Scientist: The target is a plasmid stabilization protein from the Bacteroidota/Chlorobiota group: MKEVQWTETAKKTLQETSDFILELWNSNVNDGFVEQLEYRINQLQNNPELGTAFQNTQIRKLVIHKTVSLFYTNTPKYIKLLVIWDNRQNSDKLLDKLTDANKR

The starting design is an 80-residue minibinder: SVDLEGMSLEELKAKAPEVIKEVDEAIEELKKKAEESEEPIEYEAIIDNLNDAKEELRRLKTPEDLRGSIEYTLDFLPMN

Computed backbone of the complex, before any changes:
Amino acid sequence: MKEVQWTETAKKTLQETSDFILELWNSNVNDGFVEQLEYRINQLQNNPELGTAFQNTQIRKLVIHKTVSLFYTNTPKYIKLLVIWDNRQNSDKLLDKLTDANKR
Amino acid sequence: SVDLEGMSLEELKAKAPEVIKEVDEAIEELKKKAEESEEPIEYEAIIDNLNDAKEELRRLKTPEDLRGSIEYTLDFLPMN
């Protein structure tokens, strides 16, 4: 099972997504999201190539929930989690966040 | 609900195209809803992820990966 590294940007965007769900919905919906995220990360640890290549880059996109995706890279040592993202958000902000996460 | 735990690799490979067909039908329905909606982004965001789910199913070769991704995809399909 390949090791996972959480970037600071991935941690922040996870928290933002969870806070959004709790504000608009409830804790049951948030618990479901967290369970789905954990399940998909476990699949990813057993198959780092699971996500779809993003814009012909080394970044991959993995579907987590109806509108939510996980962006990551597969480095030689670990799977680097970059951003948790809701597809309804402005895509220009996604590229900025991916650039920031990848600097580490 | 479908019992994916008992399926062989051959059965899972046969199941994947059936799931992709269900995803295609869901995408067509969502496109119609997007055309009628004043906020099409709600439906377009779901369609984007459904398209990625289809690509995932087409690439997977092991029983563990296929079972997991089929189960996940079916769980988040809209009900008809």

How does it sit?

Colleague: Every structure and binding effect here is computed, not measured. On binder helix 2, N49 hydrogen-bonds to target K61, S69 and N87, while E56 forms a salt bridge with target R40. On helix 3, Y72 and F76 rest against the region around target V63.

Scientist: Would E to A at position 55 be preferred over this baseline?

Colleague: No, neither is predicted to bind better. Both side chains only graze target T52 from helix 2, so the acid appears to add little.

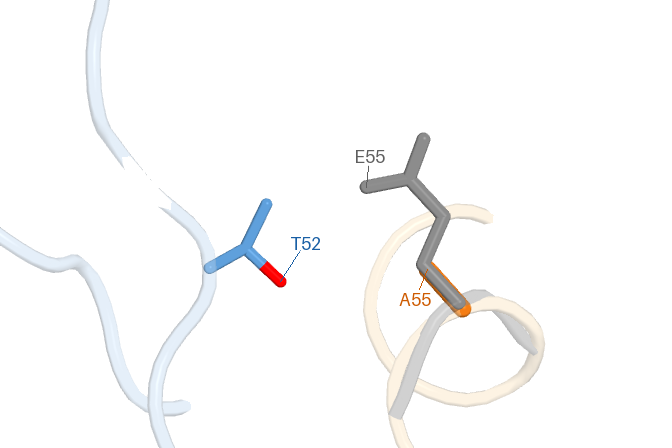
E to A at position 55 beside target T52, with the old side chain gray, the new orange and the target blue. Only one of the repeated predictions is pictured each time, with dashes for its possible hydrogen bonds; the text follows the consensus of the predictions, so the two can differ.

Scientist: Is N to G at position 49 better, worse or a tie?

Colleague: A predicted tie. Glycine gives up the asparagine's hydrogen-bond network. Binder E56 picks up contacts with target L62 and V63, which may compensate.

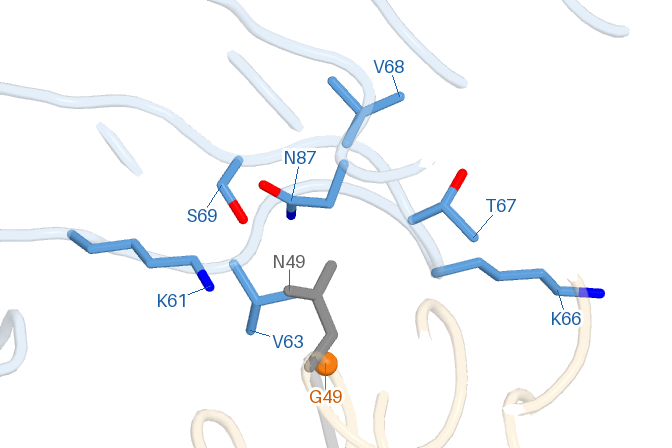
N to G at position 49, with target K61, S69 and N87.

Scientist: Does Y to W at position 72 gain or lose affinity?

Colleague: Neither, as modelled. Tryptophan trades target Q36 for Y39 but still covers target R40, V63 and I64, keeping the hydrogen bond to the I64 backbone.

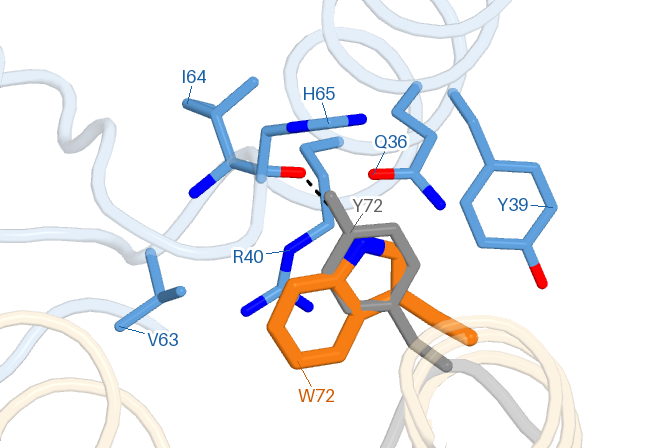
Y to W at position 72, with target Y39, R40, V63 and I64.

Scientist: Which way does I to V at position 41 move binding?

Colleague: No shift is predicted. The smaller side chain still reaches target R88 from helix 2.

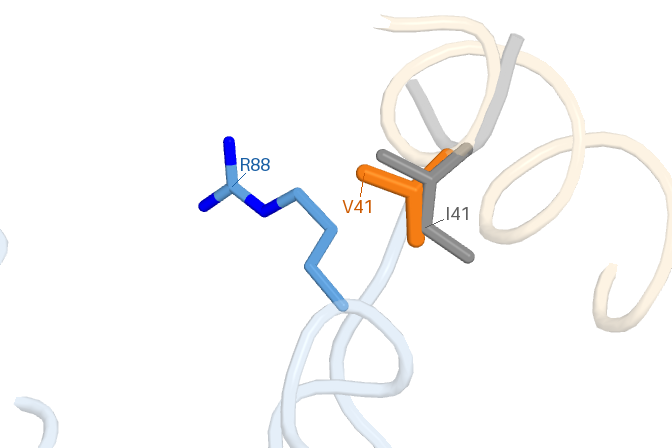
I to V at position 41, with target R88.

Scientist: Is E to L at position 56 worse than the baseline?

Colleague: Yes, predicted binding is worse. Leucine still lies against target L50 but cannot form the salt bridge with target R40, a likely cause.

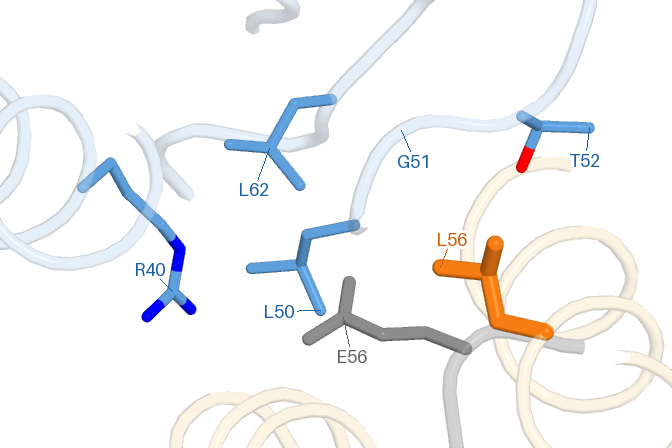
E to L at position 56, with target R40 and L50.

Scientist: Together, E to Q at position 56 and D to E at position 65 would impair recognition. True?

Colleague: Not true; computed recognition stays steady. Glutamine replaces the salt bridge with hydrogen bonds to target R40, T52 and nearby backbone. On helix 3, binder E65 loses the aspartate's hydrogen bond to target N47. This step cannot separate the two effects.

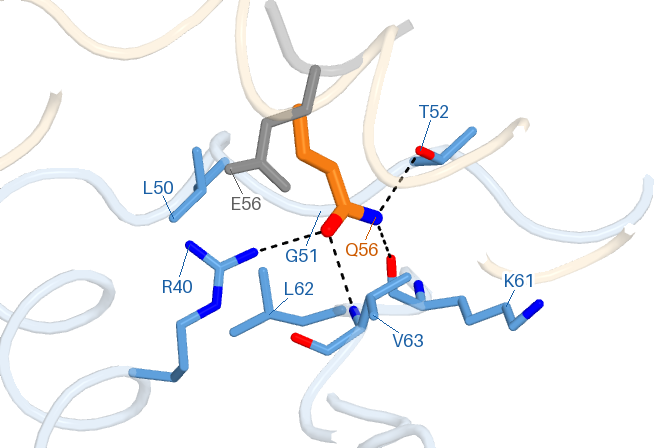
E to Q at position 56, with target R40, T52, K61 and V63.

Scientist: Would E to F at position 56 be preferred?

Colleague: No, the baseline is predicted to bind far better. The ring meets target L50, G51, T52 and L62, but offers target R40 no salt bridge. Nonpolar bulk seems a poor substitute.

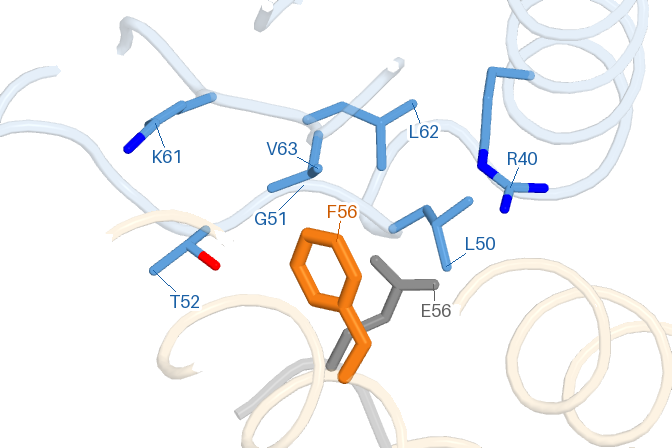
E to F at position 56, with target R40, L50 and L62.

Scientist: Better, worse or tie for Y to F at position 72?

Colleague: Better in the predictions, so this becomes the baseline. Removing the hydroxyl costs the hydrogen bond to target I64, but the ring keeps its packing, and the backbone of binder G68 now bonds to target Y39. Perhaps a wholly nonpolar ring settles more easily here.

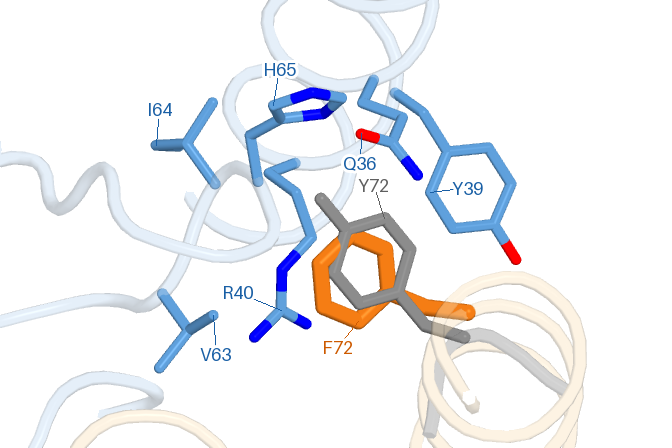
Y to F at position 72, with target Q36, R40, V63 and I64.

Scientist: Does A to G at position 45 lose or gain affinity?

Colleague: Neither is expected. This helix 2 residue loses its packing against target T67 and N87, but its backbone hydrogen bond to N87 needs no side chain and survives.

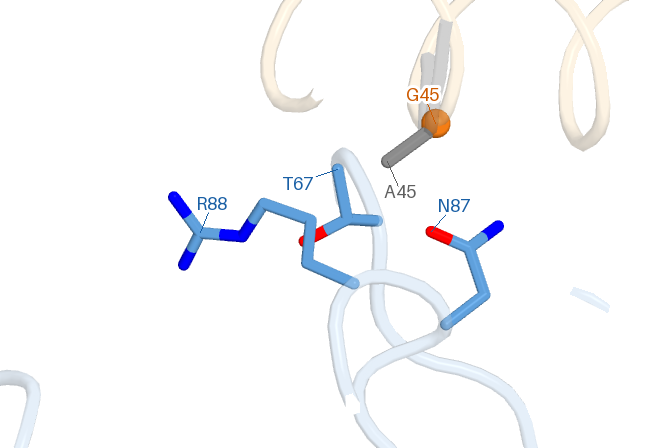
A to G at position 45, with target T67 and N87.

Scientist: In which direction does A to L at position 53 take binding?

Colleague: Upward, as modelled, and the swap joins the baseline. Alanine hardly reaches target V63 from helix 2, whereas leucine rests against it, probably extending the hydrophobic patch formed by binder F72 and F76.

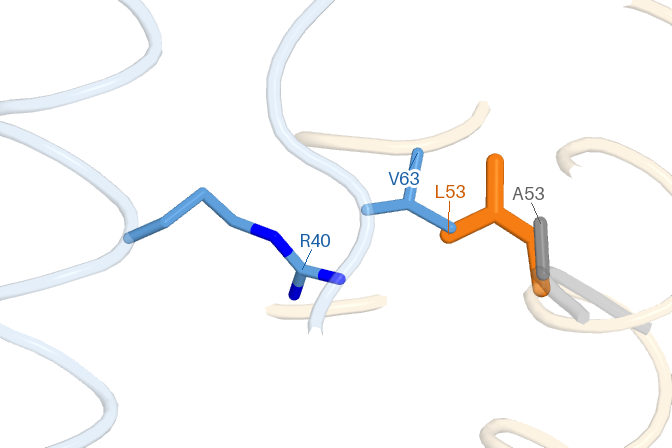
A to L at position 53, with target R40 and V63.

Scientist: Is N to W at position 49 worse at binding?

Colleague: Yes, far worse by prediction. Tryptophan touches target V63, K66 and T67 but loses the hydrogen bonds, and binder I41, A45 and I46 lose packing too. Since glycine is tolerated on the starting design, crowding is a likelier cause than the lost bonds alone.

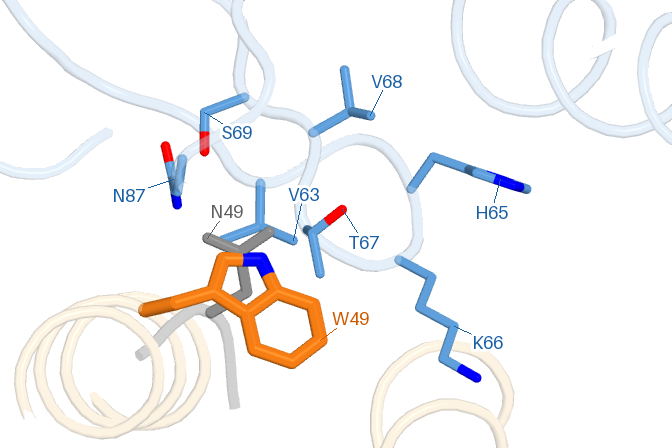
N to W at position 49, with target V63, K66, T67 and N87.

Scientist: On its own, E to Q at position 56 would impair recognition. True?

Colleague: True, predicted recognition falls sharply. The salt bridge to target R40 becomes a hydrogen bond, and binder D65 lets go of target N47. Glutamine also bonds to the target backbone, as in the earlier paired swap that ties. Both the baseline and position 65 differ from that step, and the contacts don't explain the contrast.

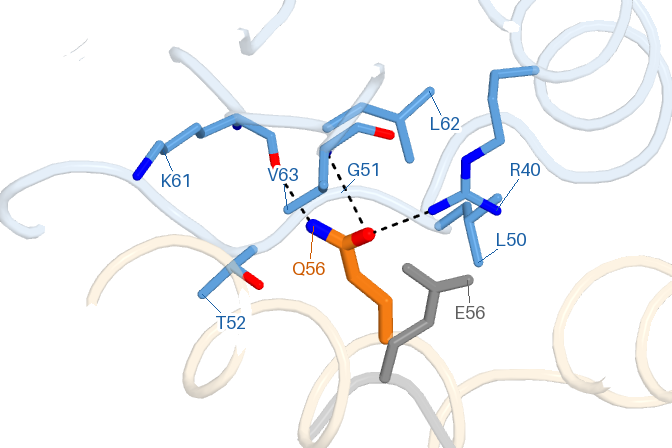
E to Q at position 56, with target R40, L50, K61 and V63.

Scientist: Would E to K at position 71 with P to K at position 78 be preferred?

Colleague: Yes, it is predicted to bind better, and both helix 3 swaps enter the baseline. Position 71 loses its hydrogen bond to target Y39, position 78 has no lasting contact either way, and binder M79 gains packing against target Q36. Removing proline may regularize the helix, or the charge shift may matter, but neither swap can be credited alone.

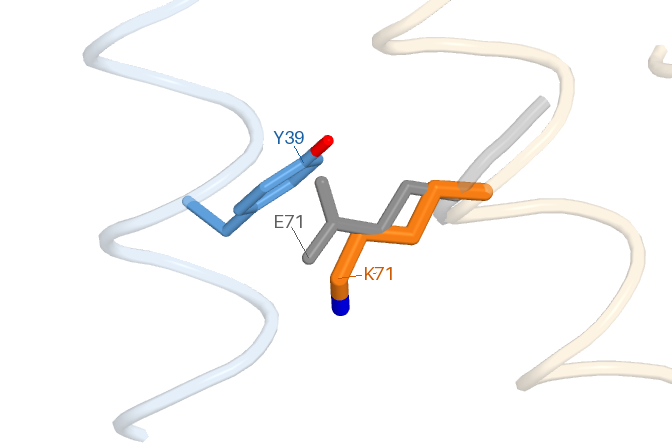
E to K at position 71, with target Y39.

Scientist: How would you tag I to A at position 41: better, worse or tie?

Colleague: A computed tie. Even alanine keeps contact with target R88, so size seems unimportant here.

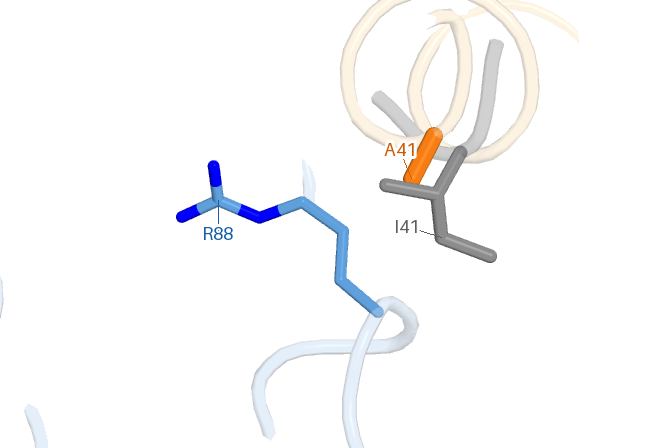
I to A at position 41, with target R88.

Scientist: Is affinity gained or lost with E to R at position 42 plus E to V at position 55?

Colleague: Predicted affinity holds level. On helix 2, E42 only brushes target K66, T67 and R88, while arginine reaches target W25. Valine skims target T52, which loses its hydrogen bond from binder R59.

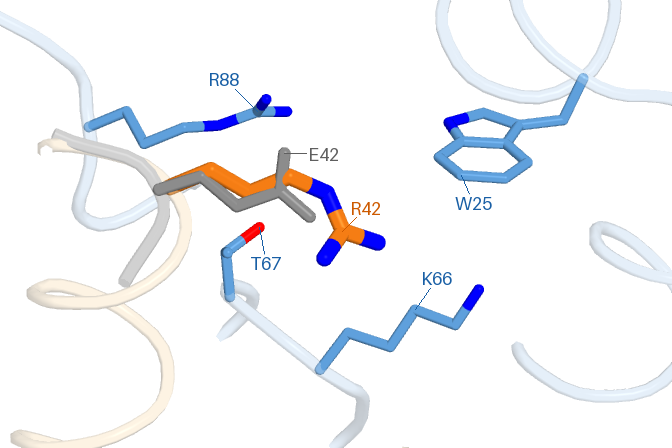
E to R at position 42, with target W25, K66, T67 and R88.

Scientist: Which way does binding go with F to L at position 72?

Colleague: Downward, in the predictions. Leucine keeps target Q36, Y39 and R40 but loses V63 and I64. It apparently takes an aromatic ring to span that helix and strand.

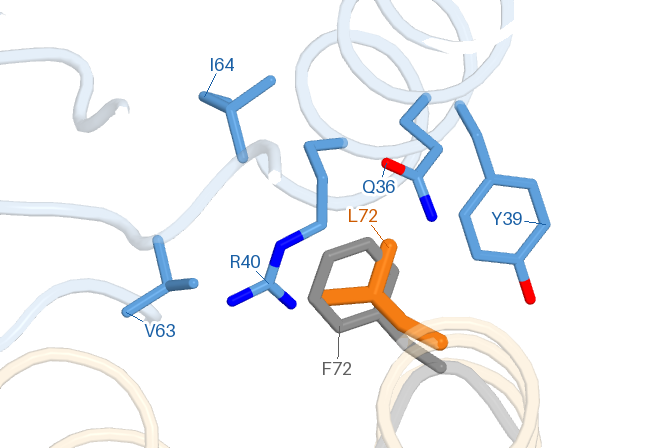
F to L at position 72, with target Q36, Y39, R40, V63 and I64.

Scientist: Is D to E at position 65 with M to N at position 79 worse than the baseline?

Colleague: No, modelled binding is comparable. Binder E65 keeps the hydrogen bond to target N47, while asparagine gives up methionine's packing against target Q36 and H65.

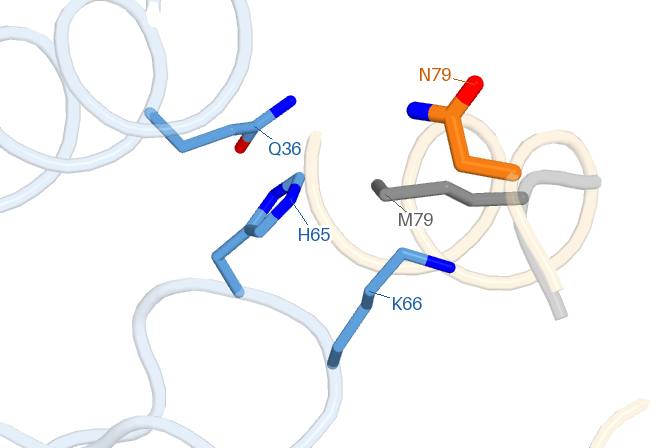
M to N at position 79, with target Q36, H65 and K66.

Scientist: Swapping M to E at position 79 would impair recognition. True?

Colleague: Not true; it is expected to stay steady. A hydrogen bond to target Q36 replaces the packing against target Q36 and H65, suggesting that this spot accepts polar side chains too.

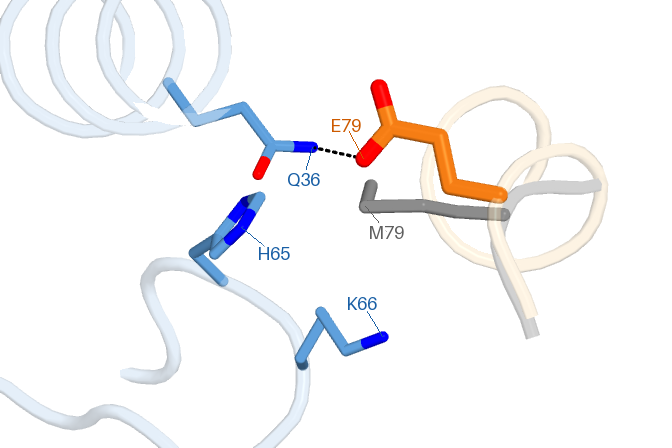
M to E at position 79, with target Q36 and H65.

Scientist: Would E to D at position 56 be preferred?

Colleague: No, the baseline is predicted to bind better. Aspartate keeps the salt bridge to target R40 and adds a hydrogen bond to target T52, but no longer lies against target L50. Binder G68 and S69 also lose their bonds to target Y39 and Q43. Charge without the reach seems insufficient.

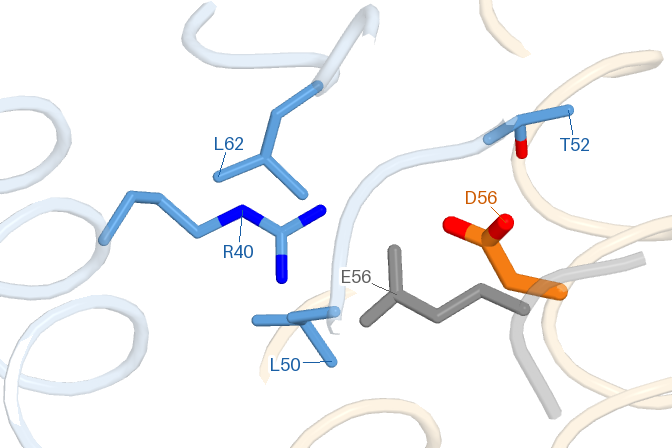
E to D at position 56, with target R40, L50 and T52.

Scientist: Which design comes out best overall?

Colleague: The one carrying Y to F at position 72, A to L at position 53, E to K at position 71 and P to K at position 78. It is predicted to bind far better than the start, with a confidently modelled interface: SVDLEGMSLEELKAKAPEVIKEVDEAIEELKKKAEESEEPIEYEAIIDNLNDLKEELRRLKTPEDLRGSIKFTLDFLKMN

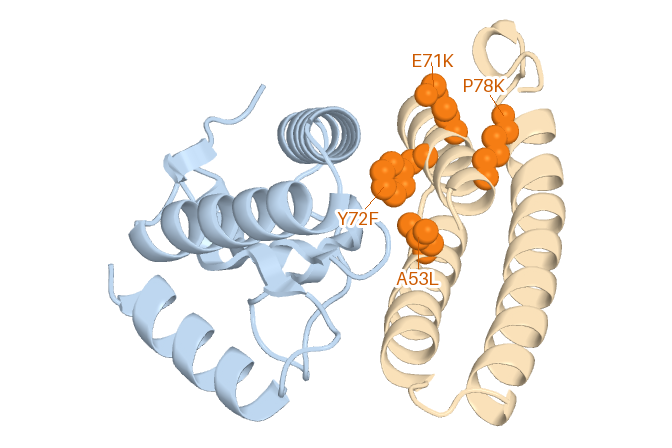
The final complex, with the target pale blue, the binder pale orange and side chains that differ from the start as orange spheres.

Scientist: What does this target want from a binder?

Colleague: The predictions favor hydrophobic cover around target V63, supplied by binder L53, F72 and F76, though F76 is never varied. Leucine beats alanine at position 53, and phenylalanine is the best option tried at 72. At 56 they favor glutamate, which both pairs with target R40 and reaches target L50. Binder N49 fits a polar site that tolerates glycine, and the lysines at 71 and 78 are supported only as a pair.

Binder positions 41, 42, 45, 55, 65 and 79 tolerate the swaps tried, some only in combination. The predictions argue against tryptophan's bulk at 49, losing the ring at 72, and nonpolar or shortened side chains at 56, where even glutamine is risky.